The target is the Fe/S-biogenesis protein NfuA from the Terrabacteria group.

Target sequence: MNNDIELRIKAIIDKVRPFLISDGGNLEFVKYEDNIVYVKLTGACQDCPMLDVTLKDGIEELIINEIPEVKEVKNID

Starting antibody Fv, numbered sequentially along each chain: VH: QVQLQQSGAELVRPGTSVKMSCKAAGYKFTSKYMGWIKQRPGHGLEWIGDIDLSDGSTNYNEKFKVKATLTADTSSVTAYMQLSSLTSEDSAIYYCTRRSIFKIFYWGQGTLVTVSA VL: DIVMTQSPSSLAMSVGQKVTLSCKSSQSIDDDDLGEYQLAWYQQKPGQSPKMLVYFGDLTASGVPDRFIGSGSGTDFTLTISSVQAEDLADYFCQQSFKGPYTFGAGTKLELK

Here is the predicted structure of the unmutated complex.
Amino acid sequence: MNNDIELRIKAIIDKVRPFLISDGGNLEFVKYEDNIVYVKLTGACQDCPMLDVTLKDGIEELIINEIPEVKEVKNID
Amino acid sequence: QVQLQQSGAELVRPGTSVKMSCKAAGYKFTSKYMGWIKQRPGHGLEWIGDIDLSDGSTNYNEKFKVKATLTADTSSVTAYMQLSSLTSEDSAIYYCTRRSIFKIFYWGQGTLVTVSA
Amino acid sequence: DIVMTQSPSSLAMSVGQKVTLSCKSSQSIDDDDLGEYQLAWYQQKPGQSPKMLVYFGDLTASGVPDRFIGSGSGTDFTLTISSVQAEDLADYFCQQSFKGPYTFGAGTKLELK
Repeated sequence: MNNDIELRIKAIIDKVRPFLISDGGNLEFVKYEDNIVYVKLTGACQDCPMLDVTLKDGIEELIINEIPEVKEVKNID
Repeated sequence: QVQLQQSGAELVRPGTSVKMSCKAAGYKFTSKYMGWIKQRPGHGLEWIGDIDLSDGSTNYNEKFKVKATLTADTSSVTAYMQLSSLTSEDSAIYYCTRRSIFKIFYWGQGTLVTVSA
Repeated sequence: DIVMTQSPSSLAMSVGQKVTLSCKSSQSIDDDDLGEYQLAWYQQKPGQSPKMLVYFGDLTASGVPDRFIGSGSGTDFTLTISSVQAEDLADYFCQQSFKGPYTFGAGTKLELK
């Protein structure tokens, strides 16, 4: 069920959030819709060009590896 | 599915070198670390080091910094490990891994290296 | 280096019994006491590569049966198998990835009694 998938997504996000907080960033779950995970990923003001790399190279890969139904993870404002 | 395919078993003499490969195949996520892990019976698992496939940068376990040299070919998504000055203590199964800062995602099937006089 | 100490070194069990495997780190492996641990548990059967069972201390990896339960904090971690099955007979290793060099425990061999 999508509810079970959403709970697993949130559990993963909760585990990775502290890594971003320690680097001055934050990660919030927004929604899961059409097999896409929407998050709000913010960093300290210095590193905005790296947000997409962090999302694609770390967080997205982890989520897709654990929940193959997920197609991608997108950052939204 | 991402899969890691390692090169075949090696039977080599002491004092020589061996180079093994690990090729990643699968969908889109190829920019992260490829790691290497040594396993000998009775000695458990030892992390050797990682190479970032995007820029070739390496991070070694100091224990292996002289013994192992990690390289990569980003166009073919292939990592290599060379072991130098082989001794009987280098006889082991060597696994490649693909990982991020969070966890190891995939393991290769292992390359058996046997160093025999 | 962070030393990972596993106990027992081997254990013989009957199918259906509860098993608890211990892994202790020589120092804390959490990030500023946020309760997030970079600790993993692996299962390895003869002739096979290790298979991840648990990561982040207590998240069960995709496709791993519910009977495998990771727990622990600070320096003390456990892997519990709530009801051992015949296919669970293997070597079990813990690993920290908090601080390089990333280190493994020496393992626990689980055997059928």

Every structure and change in binding described here is computed, not measured.

## Candidate 1

With S to E at heavy-chain position 57, would the binder hold the target more firmly?

No, it is predicted to hold about as firmly as before. Neither side chain at this CDR-H2 position keeps contact with the target. Elsewhere, target E61 trades its salt bridge with heavy-chain R98 for hydrogen bonds with heavy-chain S31, and some light-chain packing shifts, with no net benefit. The starting design remains the incumbent.

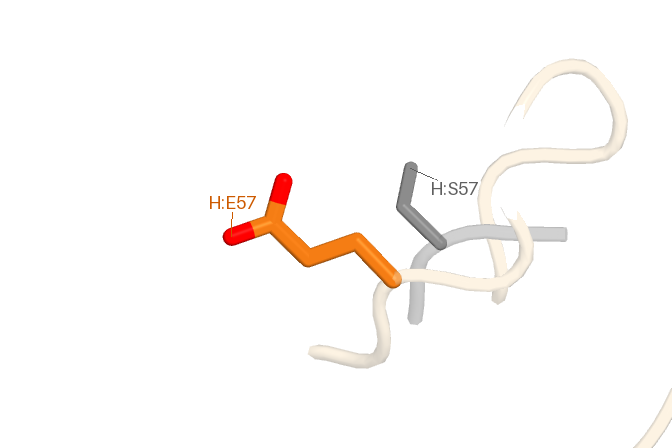
S to E at heavy-chain position 57, with the old side chain gray and the new one orange; target residues, blue in close-ups, are too distant to appear here. Each close-up shows one of several predicted models, with close polar atoms joined by dashes; the discussion ignores those that don't recur across predictions.

## Candidate 2

Is the version with F to L at light-chain position 56 a better binder than the incumbent?

No, it is predicted to be a poorer binder. Light-chain F56, in CDR-L2, rests against target K15, V16 and F19. Leucine is still hydrophobic, but probably cannot cover this helical surface as the flat ring does. The variant has no reliable modelled pose, so its contacts are unknown. Phenylalanine stays.

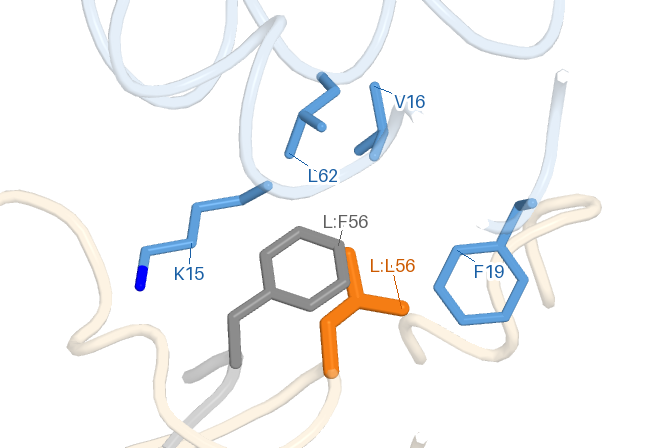
F to L at light-chain position 56, with target K15, V16, F19 and L62.

## Candidate 3

Evaluate F to Q at light-chain position 56: better binder, worse binder, or equivalent?

A far worse binder, by prediction. Glutamine puts a flexible, polar amide where the ring meets target K15, V16 and F19, plausibly a poor match for a largely nonpolar patch. The variant cannot be placed on the target with confidence, so this reasoning rests on the old contacts alone. The swap is dropped.

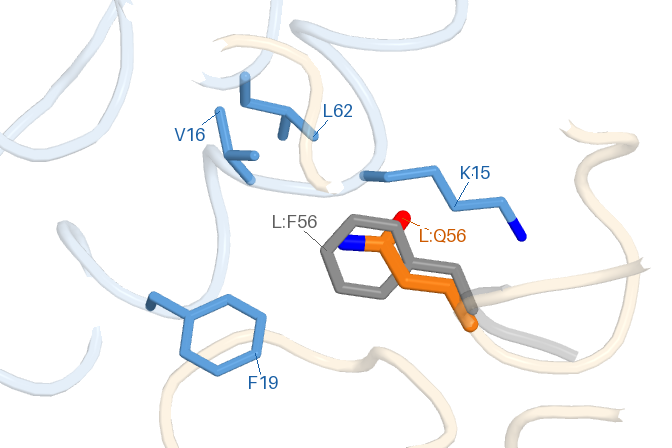
F to Q at light-chain position 56, laid onto the earlier design's pose, with target K15, V16, F19 and L62.

## Candidate 4

Would D to F at light-chain position 31 give the binder a firmer hold?

Yes, the predicted hold is firmer. The aspartate in CDR-L1 only grazes target P18 and F19, whereas phenylalanine settles against both and reaches target S22. Proline and aromatic rings offer little to a carboxylate but pair well with another ring, so the gain likely comes from burying more nonpolar surface. This candidate becomes the incumbent.

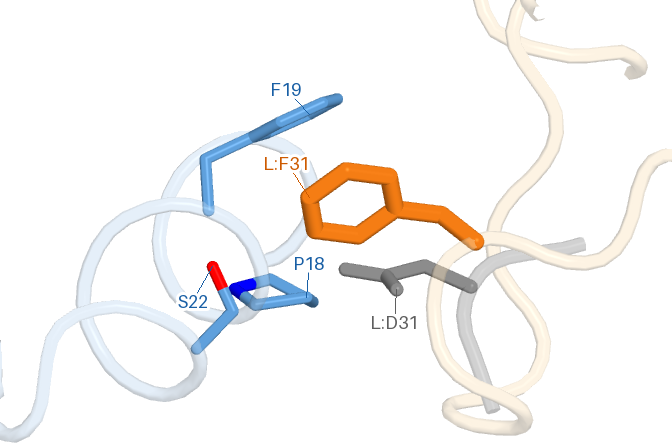
D to F at light-chain position 31, with target P18, F19 and S22.

## Candidate 5

Does F to G at light-chain position 56 make a better binder than the incumbent?

No, it is expected to be a far poorer one. In the incumbent, the ring lies against target K15, V16, F19 and L62. Glycine removes the side chain entirely, which probably leaves a gap and may loosen the loop, though no dependable pose is available to confirm this. The incumbent stands.

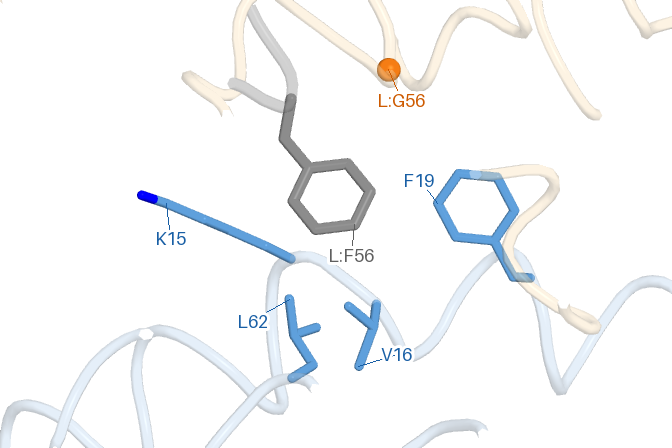
F to G at light-chain position 56, with target K15, V16, F19 and L62.

## Candidate 6

Consider Y to L at heavy-chain position 106: is binding better, worse, or equivalent?

Predicted binding is worse. This CDR-H3 tyrosine forms a hydrogen bond with target N65. Leucine is shorter, has no polar group on its side chain and makes no lasting target contact, so losing that link is the likely cost. Tyrosine is retained.

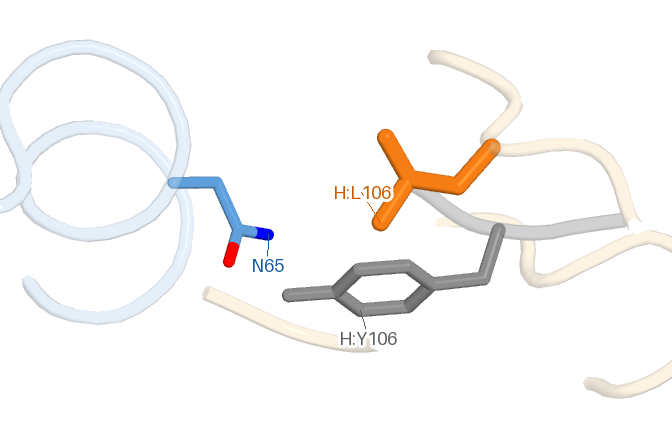
Y to L at heavy-chain position 106, with target N65.

## Candidate 7

With Y to H at light-chain position 55, would the binder grip more firmly?

No, its computed grip is less firm. This framework tyrosine leans on target L62 and E66. Histidine stays against target E66 and adds a hydrogen bond to it, but loses the packing with target L62, while light-chain L59 comes away from target I12. The new bond apparently does not repay the lost packing, and the swap is discarded.

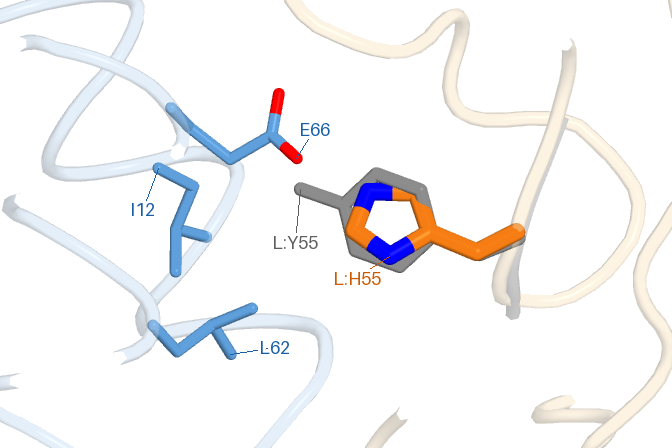
Y to H at light-chain position 55, with target I12, L62 and E66.

## Candidate 8

Is the version with S to N at heavy-chain position 100 a better binder than the incumbent?

Yes, it is predicted to be the better binder. The CDR-H3 serine just brushes target G58, and the longer asparagine brushes target E61 and L62 instead. Neither makes a substantial interaction, so the contacts do not explain the gain. The swap joins light-chain F31 in the new incumbent.

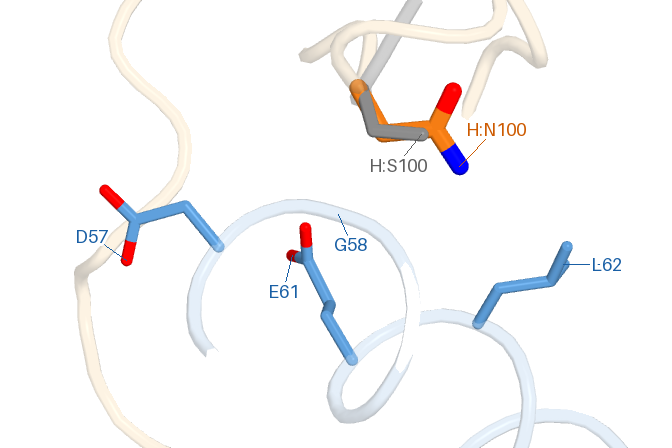
S to N at heavy-chain position 100, with target D57, G58, E61 and L62.

## Candidate 9

Evaluate Y to R at light-chain position 55: better, worse, or equivalent?

Far worse, in predicted binding. Arginine replaces the ring's packing against target E66 with a salt bridge. Meanwhile heavy-chain F102 exchanges target L62 for L20, heavy-chain Y106 loses its hydrogen bond to target N65, and light-chain L59 loses target I12. As with histidine, a local polar gain seems to come at the expense of the surrounding fit. Tyrosine stays.

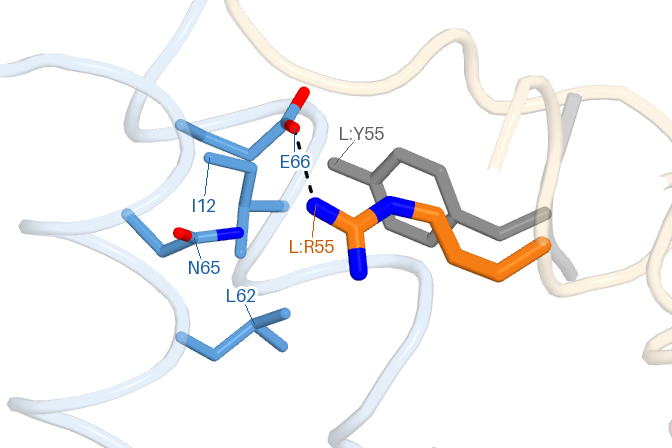
Y to R at light-chain position 55, with target I12, L62, N65 and E66.

## Candidate 10

Would the binder hold on more firmly with A to L at light-chain position 61?

No, it is modelled to hold far less firmly. The CDR-L2 alanine skims target E66, and leucine only skims target R8 and E66. Heavy-chain Y106 gains contact with target E61, and light-chain Y55 gains packing with target L62 and a hydrogen bond to target E66. These additions leave the large loss unexplained, although the extra bulk might strain the loop. The incumbent is unchanged.

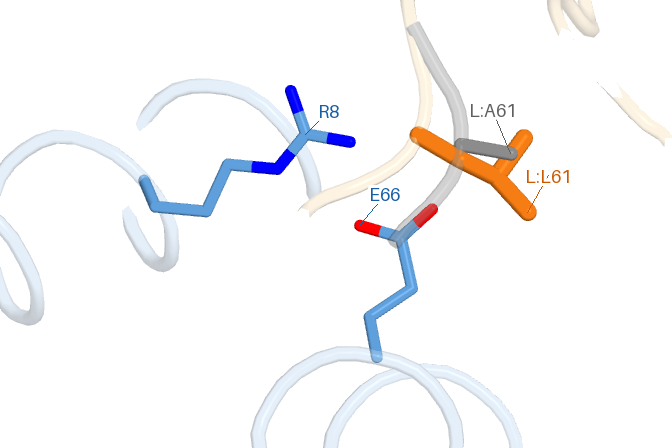
A to L at light-chain position 61, with target R8 and E66.

## Candidate 11

Does the version with E to T at light-chain position 36 bind better than the incumbent?

Yes, it is computed to bind better. The CDR-L1 glutamate lies along target K15 and P18 and forms a salt bridge with that lysine. Threonine gives up the bridge, hydrogen-bonds to the backbone of target K15, and nestles against target K15 and F19. Neighbouring light-chain G35 also gains a backbone hydrogen bond to target K15.

The shorter side chain may let the loop fit the helix more closely, outweighing the lost charge pair. It is carried forward with light-chain F31 and heavy-chain N100.

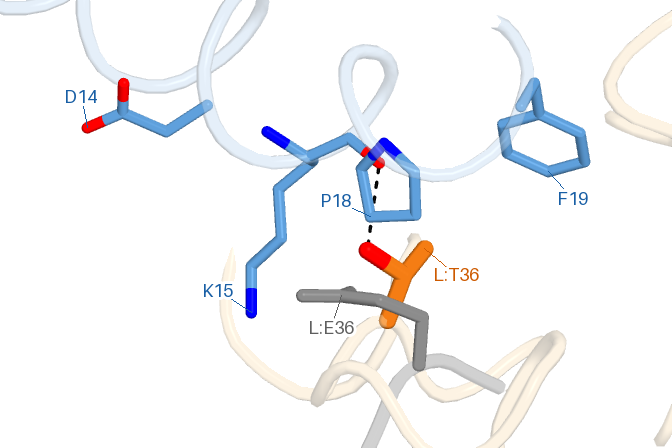
E to T at light-chain position 36, with target D14, K15, P18 and F19.

## Candidate 12

Consider F to W at light-chain position 56: better binder, worse binder, or equivalent?

A far worse binder is predicted. Tryptophan keeps contact with target K15 and V16 and reaches target I12 and L62, but loses target F19. The larger ring probably cannot sit as phenylalanine does. Taken with leucine, glutamine and glycine, this suggests a site that demands a particular size and shape as well as nonpolar character. Phenylalanine is kept.

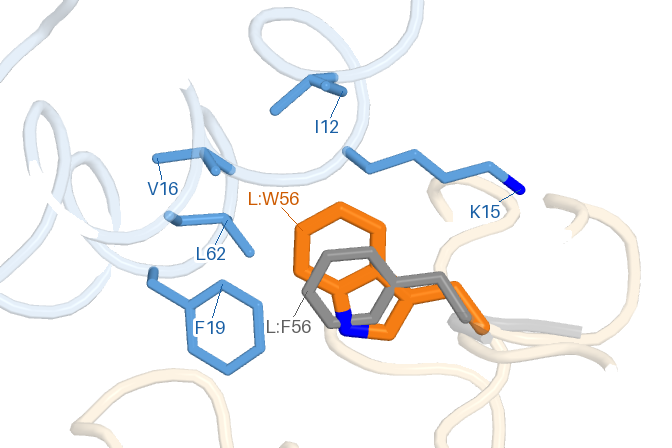
F to W at light-chain position 56, with target I12, K15, V16, F19 and L62.

## Candidate 13

With D to E at light-chain position 58, would the binder hold more firmly?

No, the expected hold is about the same. Both acids at this CDR-L2 position form a salt bridge with target K15, and the longer glutamate also rests against it. Elsewhere, target E61 exchanges its bridge to heavy-chain R98 for a hydrogen bond with heavy-chain S31. The flexible lysine seems to accommodate either length of acid. The incumbent keeps aspartate.

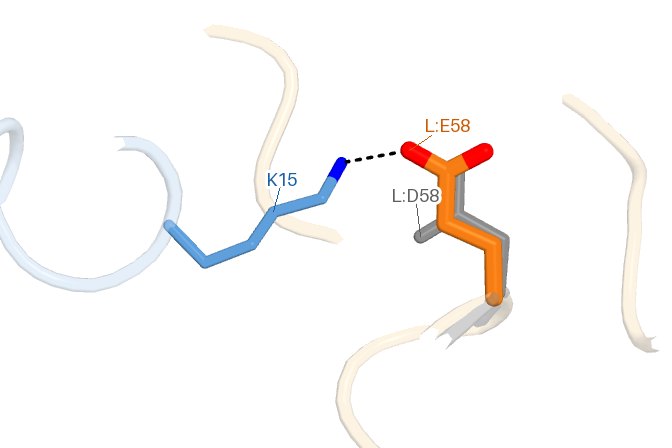
D to E at light-chain position 58, with target K15.

## Candidate 14

Is the version with Y to F at light-chain position 102 a better binder than the incumbent?

No, they are predicted to be on par. This CDR-L3 position makes no sustained target contact with either ring, so removing the hydroxyl presumably changes little at the interface. The swap is not carried forward.

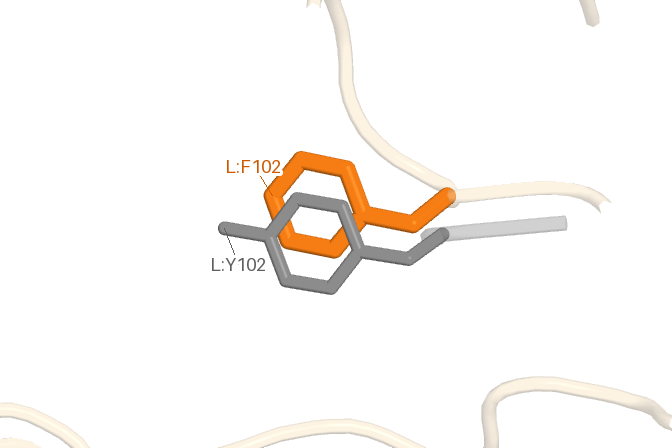
Y to F at light-chain position 102, with no target residue near enough to draw.

## Candidate 15

Evaluate T to S at heavy-chain position 30: is binding better, worse, or equivalent?

Predicted binding is equivalent. The CDR-H1 threonine makes only glancing contact with target D57, while serine forms a hydrogen bond to it. Such a bond may be worth little when water can satisfy both partners equally well. Threonine stays.

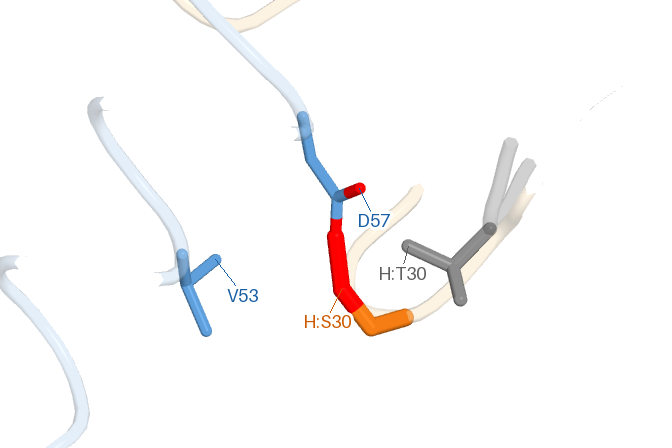
T to S at heavy-chain position 30, with target V53 and D57.

## Candidate 16

Would D to Y at light-chain position 58 give the binder a firmer grip?

No, the modelled grip is far weaker. The salt bridge to target K15 disappears, and tyrosine finds no stable contact in its place. The pose also shifts, separating heavy-chain R98, I101 and I104 from target E61, G58 and L62, respectively. Since glutamate is tolerated, the negative charge probably matters, though tyrosine's bulk could also contribute. The incumbent stands.

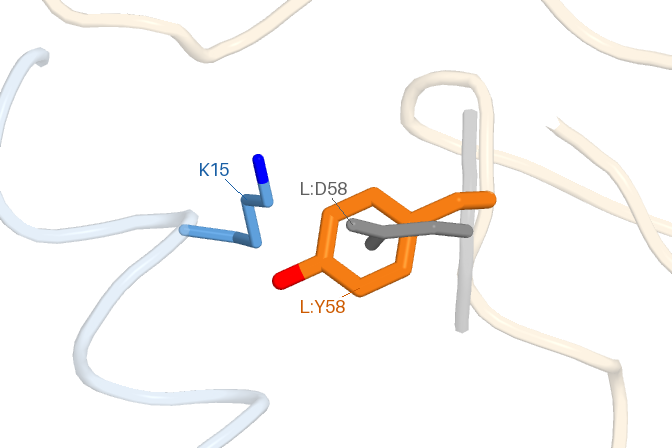
D to Y at light-chain position 58, with target K15.

## Candidate 17

Does L to Y at light-chain position 59 make a better binder than the incumbent?

No, it is predicted to be far poorer. The CDR-L2 leucine fits against target A11, I12 and K15, whereas tyrosine meets target I12 and E66. Target K15 also loses its hydrogen bond with light-chain G35 and its packing with light-chain T36. Light-chain Y55 gains interactions with target L62 and E66, but these apparently cannot offset the disruption around the lysine. Leucine is retained.

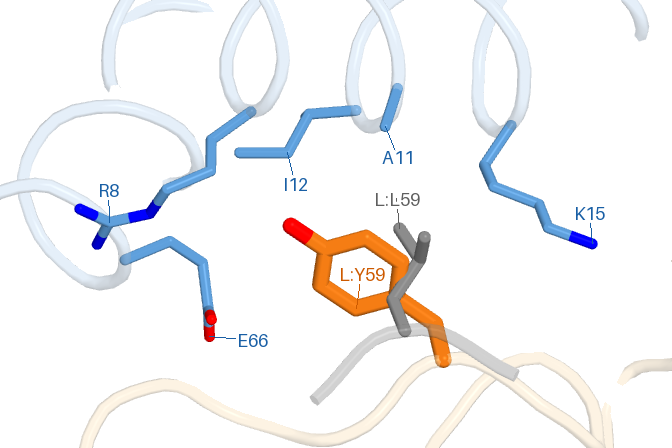
L to Y at light-chain position 59, with target R8, A11, I12, K15 and E66.

## What the predictions favor

The best design overall is candidate 11, which combines D to F at light-chain position 31, S to N at heavy-chain position 100 and E to T at light-chain position 36. It is predicted to bind far better than the start, and its interface is modelled with confidence.

Final sequence: VH: QVQLQQSGAELVRPGTSVKMSCKAAGYKFTSKYMGWIKQRPGHGLEWIGDIDLSDGSTNYNEKFKVKATLTADTSSVTAYMQLSSLTSEDSAIYYCTRRNIFKIFYWGQGTLVTVSA VL: DIVMTQSPSSLAMSVGQKVTLSCKSSQSIDFDDLGTYQLAWYQQKPGQSPKMLVYFGDLTASGVPDRFIGSGSGTDFTLTISSVQAEDLADYFCQQSFKGPYTFGAGTKLELK

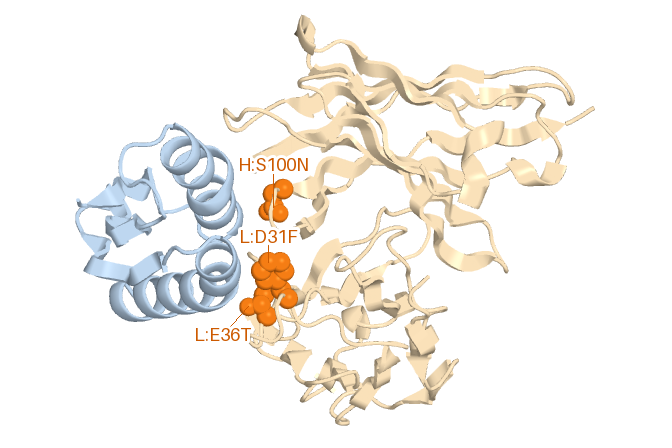
The whole final complex, with the target pale blue, the binder pale orange and the side chains that differ from the start as orange spheres.

Along the target's helical stretch from A11 to S22, the predictions favor closely fitted nonpolar side chains: light-chain F56 against target K15, V16 and F19, light-chain L59 against target A11, I12 and K15, and light-chain F31 over target P18, F19 and S22. Target K15 is best served by an acid, D or E, at light-chain position 58, together with compact, hydrogen-bonding light-chain T36.

Along the target's stretch from D57 to E66, they favor tyrosines at light-chain position 55 and heavy-chain position 106, facing target E66 and N65. Heavy-chain N100 is preferred to serine for reasons the contacts leave open. Heavy-chain F102 spans both stretches, heavy-chain I101 and I104 cover target G58 and L62, and heavy-chain R98 pairs with target E61, although no swap tests these positions directly.

The predictions argue against resizing light-chain F56, adding bulk at light-chain positions 59 and 61, replacing the acid at light-chain position 58 with a ring, or giving up either of those tyrosines, even where the replacement gains a hydrogen bond or salt bridge.